# Antibody Fv design against monooxygenase ycnE

The target is monooxygenase ycnE from Enterobacterales: MSEVRIVATLIAKPEHKAAIHSAVERVVEPSRQEMGNIQYDLHEEIGHKGTYVFFEVWASQEAVDRHNNTVHFQNFVKEVEGKLETLDIKVLHQIA

The starting Fv, with heavy (HC) and light (LC) chains each numbered sequentially: VH: QVQLQQPGAELVKPGASVKLSCKASGYTFTNHEIHWVKQRPGRGLEWIGRIYPLFAFPKYNEKFKSKATLTVDKPSSTAYMQLSSLTSEDSAVYYCARVVIYEDGRLDYWGQGTTVTVSS VL: QAVVTQESALTTSPGETVTLTCRSSTGAVADIYYANWVQEKPDHLFTGLIGGTTNRIPGVPARFSGSLIGNKAALTITGAQTEDEAIYFCALLYDRIFVFGGGTKLTVL

All structures and outcomes here are model predictions, and none comes from an experiment.

## CDR-H3 at the target's strands

With asparagine in place of HC Val100 and leucine in place of HC Ile101, the first mutant outperforms the starting design in silico. Position 100 has no lasting target contact either way. Ile101 only grazes target Val91, whereas leucine also brushes Ile89, perhaps extending better over these greasy strand residues. HC Tyr102 gains target Val4, and HC Leu54 loses target Val77. Both mutations carry forward in the new incumbent.

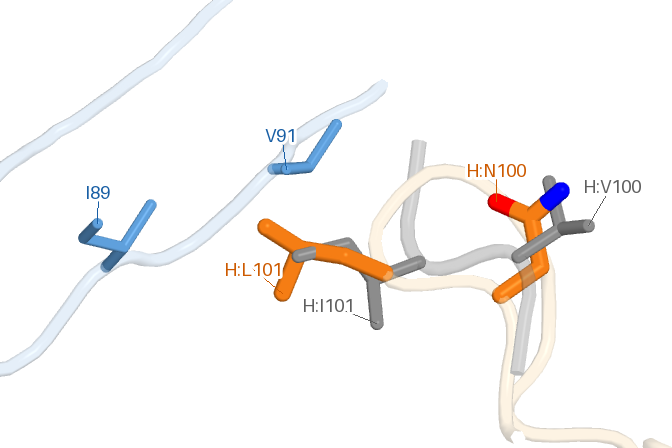
HC Ile101Leu and Val100Asn near target Ile89 and Val91, with old side chains gray, new ones orange and target residues blue. The close-ups each come from a single predicted structure, whose polar contacts are dashed; some don't hold up in repeat predictions, and the text doesn't count them.

## CDR-H2 and its neighbors across helix and strand

Tryptophan in place of HC Phe55, with tyrosine in place of HC Phe57, is expected to reduce affinity sharply. In the incumbent, Phe55 nestles among target Phe73, Phe76, Val77, Val80, Leu87 and Ile89, while Phe57 lies against Thr86 and Leu87. The mutant cannot be placed reliably. A larger ring may crowd the hydrophobic patch, or the added hydroxyl may lack a partner.

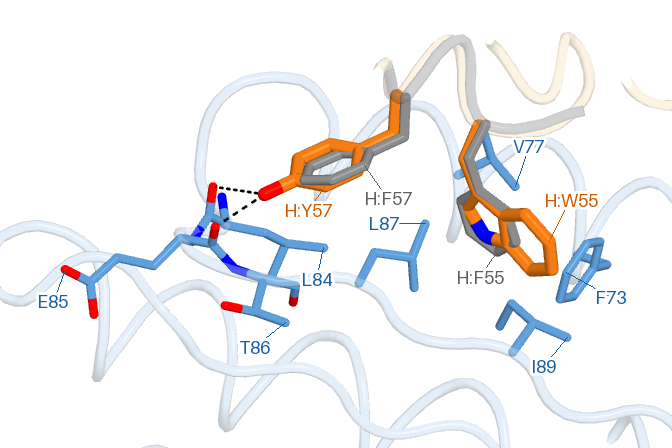
HC Phe55Trp and Phe57Tyr with target Phe73, Val77, Leu84 to Leu87, and Ile89.

A mutant carrying arginine in place of HC Leu54 and isoleucine in place of HC Phe57 underperforms the incumbent by far in silico. Leu54 rests on target Asn68 and Phe73, so arginine would bring a charge to the edge of the greasy patch. Isoleucine would take a flat ring away from target Thr86 and Leu87. No credible binding mode emerges to test either explanation.

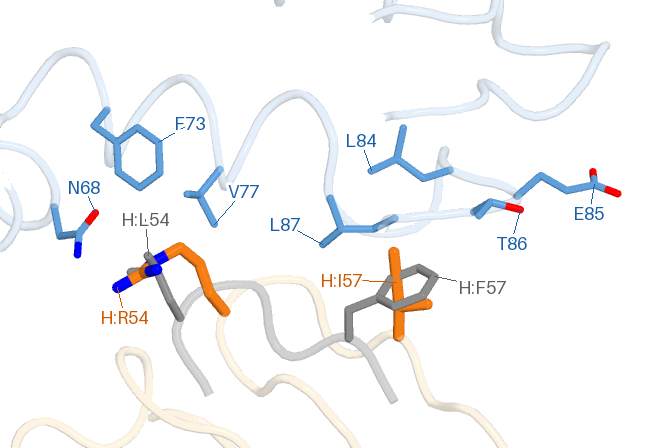
HC Leu54Arg and Phe57Ile with target Asn68, Phe73, Val77 and Leu84 to Leu87.

Threonine in place of HC Tyr52, glycine in place of HC Leu54 and tyrosine in place of HC Phe57 are together expected to reduce affinity greatly. The complex becomes uncertain. Shrinking the first two side chains probably uncovers target Ile89, which Tyr52 contacts, and the Asn68 and Phe73 surface under Leu54.

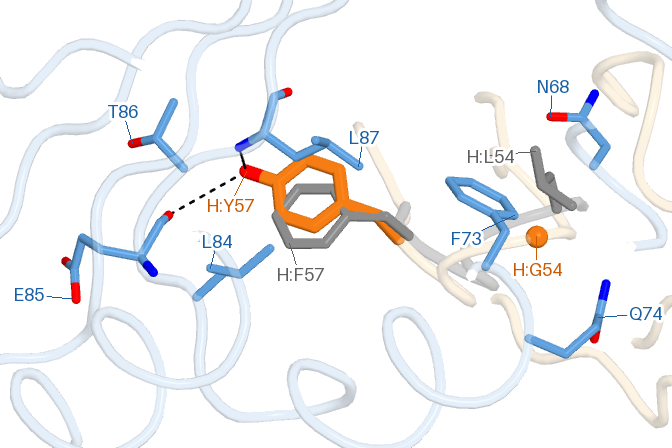
HC Phe57Tyr and Leu54Gly with target Asn68, Phe73, Gln74 and Leu84 to Leu87.

The next mutant has phenylalanine in place of HC Leu54, tryptophan in place of HC Phe57 and methionine in place of HC Leu101, and it underperforms heavily in silico. All three remain hydrophobic, yet no dependable pose results. Shape may matter as much as greasiness where CDR-H2 meets target Phe73 and Leu87.

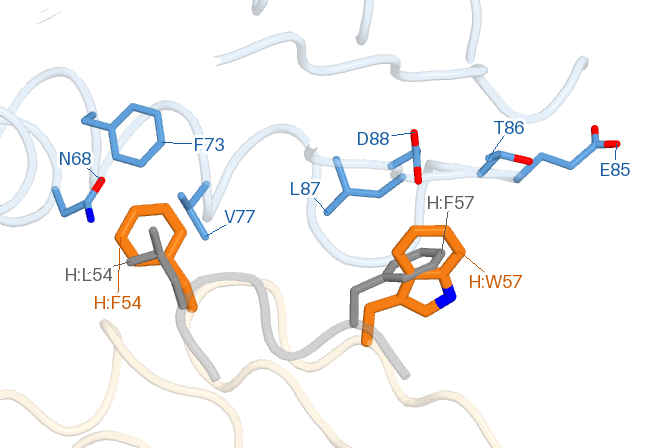
HC Phe57Trp and Leu54Phe with target Asn68, Phe73, Val77 and Glu85 to Asp88.

Putting tyrosine in place of HC Asn31, phenylalanine in place of HC Tyr52 and serine in place of HC Leu54 is expected to reduce affinity by a wide margin. The mutant's position on the target is unresolved. It gives up the CDR-H1 amide that hydrogen-bonds to target Asp65 and the leucine covering target Phe73, both plausible costs. The ring beside target Ile89 loses only its hydroxyl.

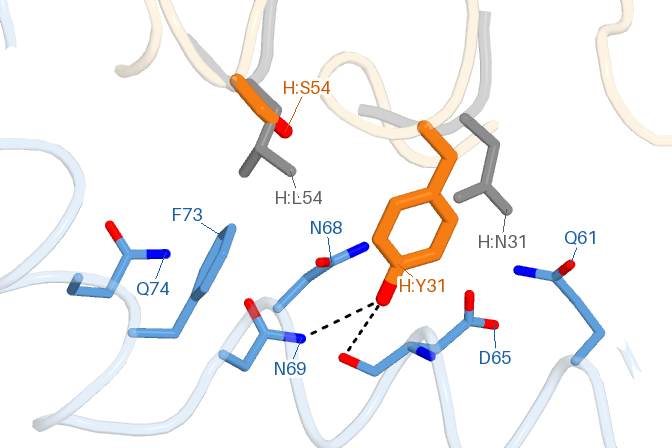
HC Asn31Tyr and Leu54Ser with target Gln61, Asp65, Asn68, Asn69, Phe73 and Gln74.

With leucine in place of HC Phe57 and phenylalanine in place of HC Tyr102, the design underperforms severely in silico. Tyr102 spans target Val4, Gln61, Val64 and Val91, a partly polar site that may suit a ring with a hydroxyl. Leucine may also cover target Thr86 and Leu87 less well. Without a trustworthy pose, the two effects cannot be separated.

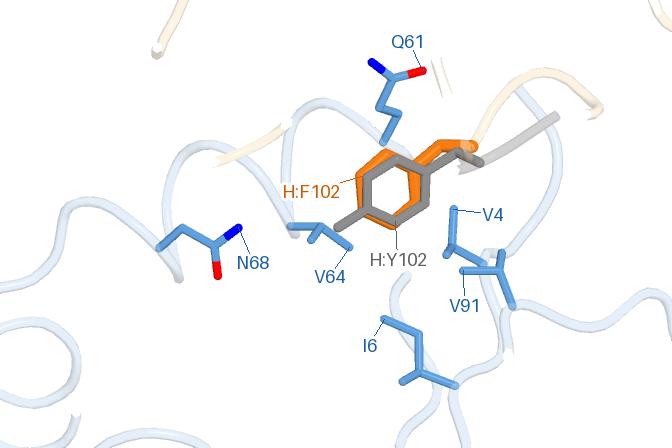
HC Tyr102Phe with target Val4, Ile6, Gln61, Val64, Asn68 and Val91.

## The rim and the hydrophobic center

Tyrosine in place of HC His32, serine in place of HC Glu103 and valine in place of LC Ile97 are expected to enhance affinity over the incumbent. None of these positions holds a steady target contact before or after, so the contacts leave the gain unexplained. Loop shape or the removal of a negative charge might contribute. This mutant becomes the incumbent, with all three mutations kept.

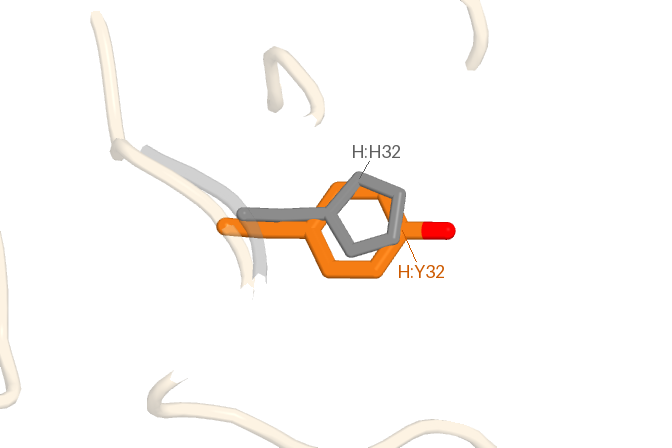
HC His32Tyr, with no target residue near enough to be drawn.

A mutant with arginine in place of HC Tyr52, tyrosine in place of HC Leu54 and leucine in place of HC Phe55 underperforms drastically in silico. It has no well-defined docking position. Arginine would put a charge beside target Ile89, and tyrosine would add bulk at Asn68 and Phe73. Leucine may underfill the patch around target Phe76 and Leu87 that Phe55 occupies.

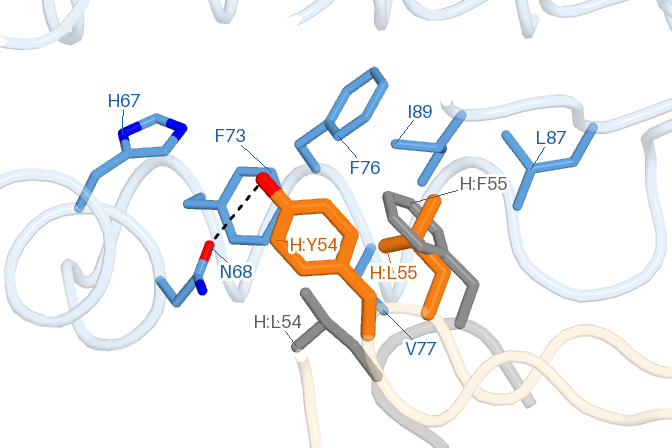
HC Phe55Leu and Leu54Tyr with target His67, Asn68, Phe73, Phe76, Val77, Leu87 and Ile89.

Isoleucine in place of each of HC Asn31, HC Phe57 and LC Arg96 is expected to reduce affinity steeply. Its side chain cannot replace Asn31's hydrogen bond to target Asp65, and may poorly mimic Phe57, which now stretches along target Leu84 to Leu87. Arg96 only skims target Ile89, but its charge is lost too. The modelled complex is too uncertain to apportion blame.

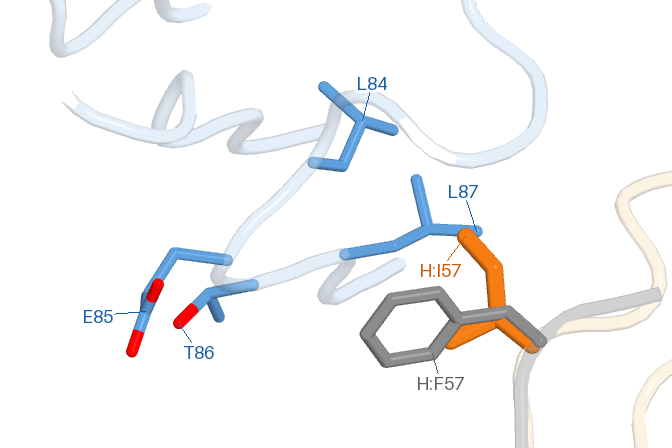
HC Phe57Ile, laid onto the earlier design's pose, with target Leu84 to Leu87.

## Around target Ile89 and Val91

Phenylalanine in place of both HC Tyr52 and HC Leu101, with lysine in place of LC Arg96, outperforms the incumbent in silico. Where Leu101 only brushes target Ile89 and Val91, Phe101 sits firmly against both. Meanwhile position 52 eases off Ile89, Lys96 makes no regular contact, and HC Phe55 loses target Val80. The broader ring at 101 is the likeliest source of the gain, though it is not tested alone. All three mutations enter the new incumbent.

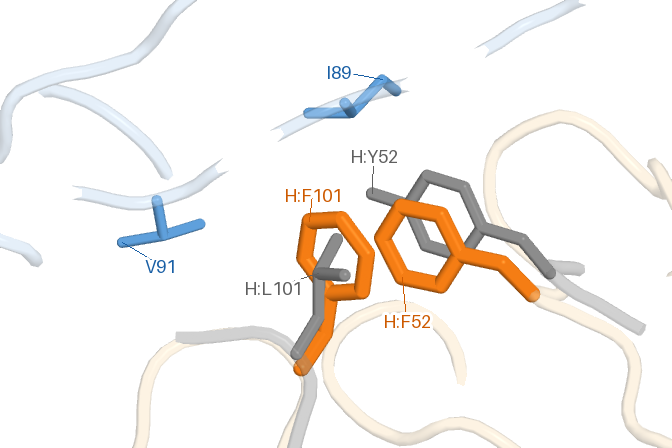
HC Leu101Phe and Tyr52Phe with target Ile89 and Val91.

Leucine in place of HC Phe101, glutamine in place of HC Gly105 and methionine in place of HC Leu107 are expected to reduce affinity. Leucine lets go of target Ile89 and only grazes Val91, while positions 105 and 107 remain without stable contacts. HC Asn31 still touches target Asp65 but loses its hydrogen bond. A new hydrogen bond from HC Asn100 to target Gln61 and a contact from HC Tyr102 to target Ile6 apparently fail to compensate.

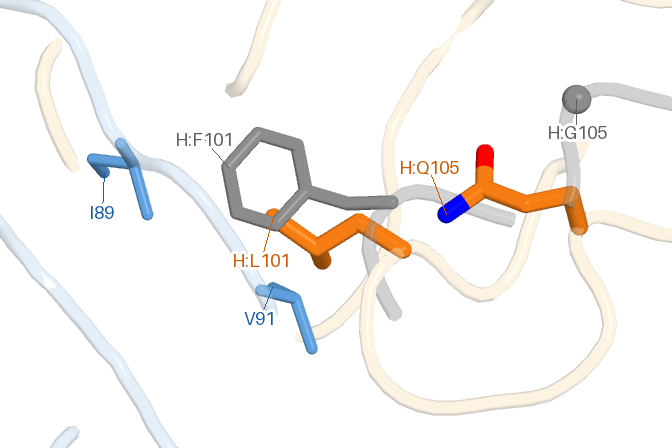
HC Phe101Leu and Gly105Gln with target Ile89 and Val91.

Given serine in place of HC Phe52, leucine in place of HC Phe55 and phenylalanine in place of HC Tyr102, the Fv underperforms by a large margin in silico. No convincing complex forms in the model. Two rings near target Ile89 are gone, including the central Phe55. Tyr102 now hydrogen-bonds to target Asn68, which a phenylalanine side chain cannot do.

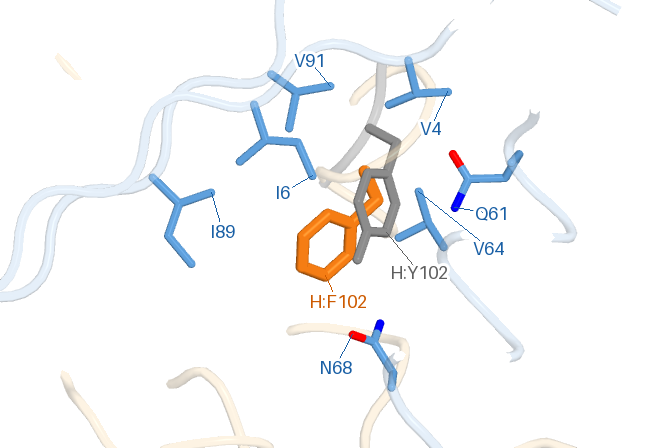
HC Tyr102Phe with target Val4, Ile6, Gln61, Val64, Asn68, Ile89 and Val91.

## Flanking positions and the aromatic contacts

Aspartate in place of HC Asn31, tyrosine in place of HC Lys59 and threonine in place of LC Lys96 are expected to reduce affinity dramatically. The mutant's orientation is left in doubt. Aspartate would turn the hydrogen-bond partner of target Asp65 into a like charge, which plausibly repels it. Neither lysine has a persistent target contact, but removing them makes the Fv more negative still.

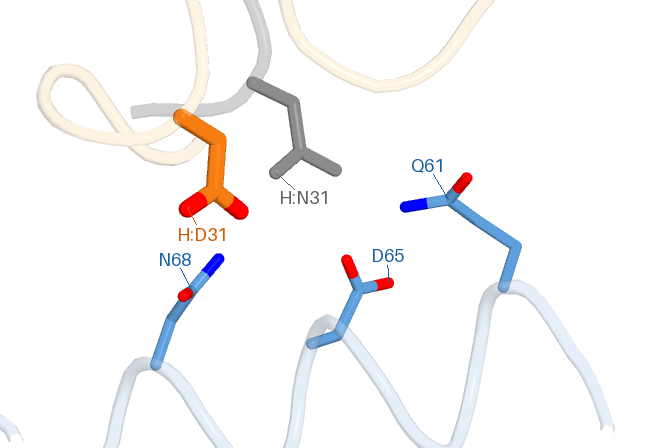
HC Asn31Asp with target Gln61, Asp65 and Asn68.

A mutant with just leucine in place of HC Phe101 and methionine in place of HC Leu107 underperforms the incumbent greatly in silico. Leucine holds target Ile89 but loses Val91, and position 107 again has no steady contact. HC Phe55 trades target Ile89 for Val80, while HC Leu54 and Tyr102 pick up target Val77 and Ile6, respectively. Leucine again seems too small to cover both strand residues well. The contacts do not clearly explain why the loss is milder when Gln105 is also present.

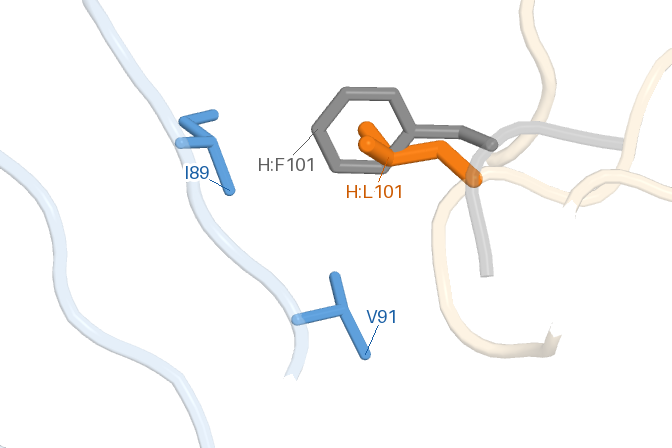
HC Phe101Leu with target Ile89 and Val91.

Combining glycine in place of HC Thr30, tyrosine in place of HC Phe55 and leucine in place of HC Phe101 is expected to reduce affinity sharply. The pose can no longer be trusted. Tyrosine would push a hydroxyl toward target Phe73, Phe76 and Leu87, while the ring on Ile89 and Val91 is lost. Thr30 has no regular target contact, though glycine could loosen CDR-H1.

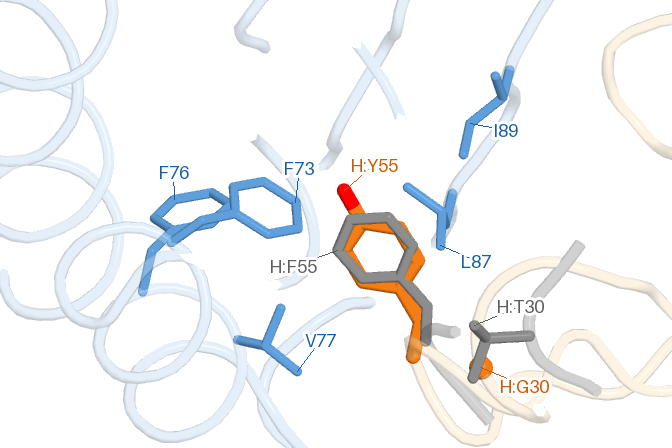
HC Phe55Tyr and Thr30Gly with target Phe73, Phe76, Val77, Leu87 and Ile89.

Alanine in place of HC Arg106, with glutamine in place of LC Lys96, underperforms very markedly in silico. Neither original residue touches the target consistently, so contacts do not account for the loss of a reliable pose. Both mutations remove a positive charge, which may matter for long-range attraction or for loop structure.

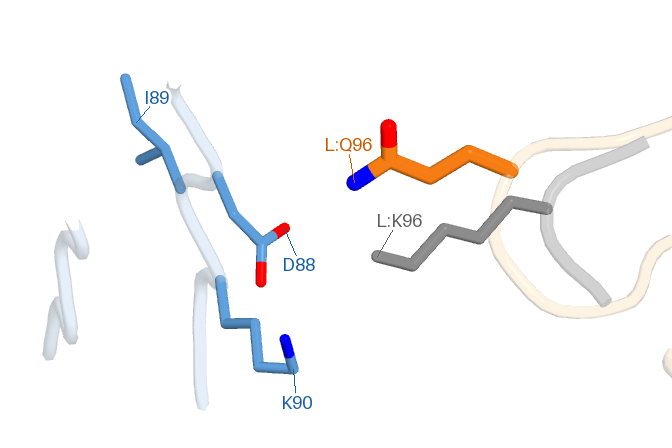
LC Lys96Gln, laid onto the earlier design's pose, with target Asp88, Ile89 and Lys90.

## The interface as a whole

The best design carries HC Tyr32, Phe52, Asn100, Phe101 and Ser103, together with LC Lys96 and Val97. It far outperforms the starting design in silico, although its predicted interface is only moderately confident.

Its sequence is: VH: QVQLQQPGAELVKPGASVKLSCKASGYTFTNYEIHWVKQRPGRGLEWIGRIFPLFAFPKYNEKFKSKATLTVDKPSSTAYMQLSSLTSEDSAVYYCARVNFYSDGRLDYWGQGTTVTVSS VL: QAVVTQESALTTSPGETVTLTCRSSTGAVADIYYANWVQEKPDHLFTGLIGGTTNRIPGVPARFSGSLIGNKAALTITGAQTEDEAIYFCALLYDKVFVFGGGTKLTVL

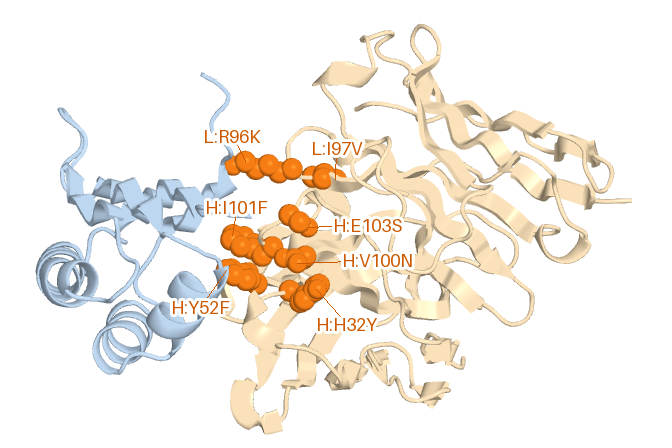
The whole final complex, with the target pale blue, the binder pale orange and side chains that differ from the start as orange spheres.

The predictions favor a closely fitted hydrophobic center supplied by the heavy chain. Phe55 covers target Phe73, Phe76 and Val77 on the helical side and Leu87 and Ile89 on the strand. It is flanked by Leu54 on target Asn68 and Phe73, and by Phe57 on target Thr86 and Leu87. At HC 101, a phenylalanine bridging target Ile89 and Val91 is preferred to leucine.

Along the polar edge, the predictions favor neutral hydrogen-bonding side chains. HC Asn31 pairs with target Asp65, and HC Tyr102 bonds to target Asn68 while resting on Gln61, Val64 and Val91.

They disfavor mutants that resize HC 54, 55 or 57 or add polarity there, replace HC Asn31, or strip the hydroxyl from HC Tyr102. Every mutant lacking a positive charge at LC 96 also underperforms in silico, despite that position's slight contact with the target. Because all these mutations are tested in combination, each preference is an inference from the pattern across mutants.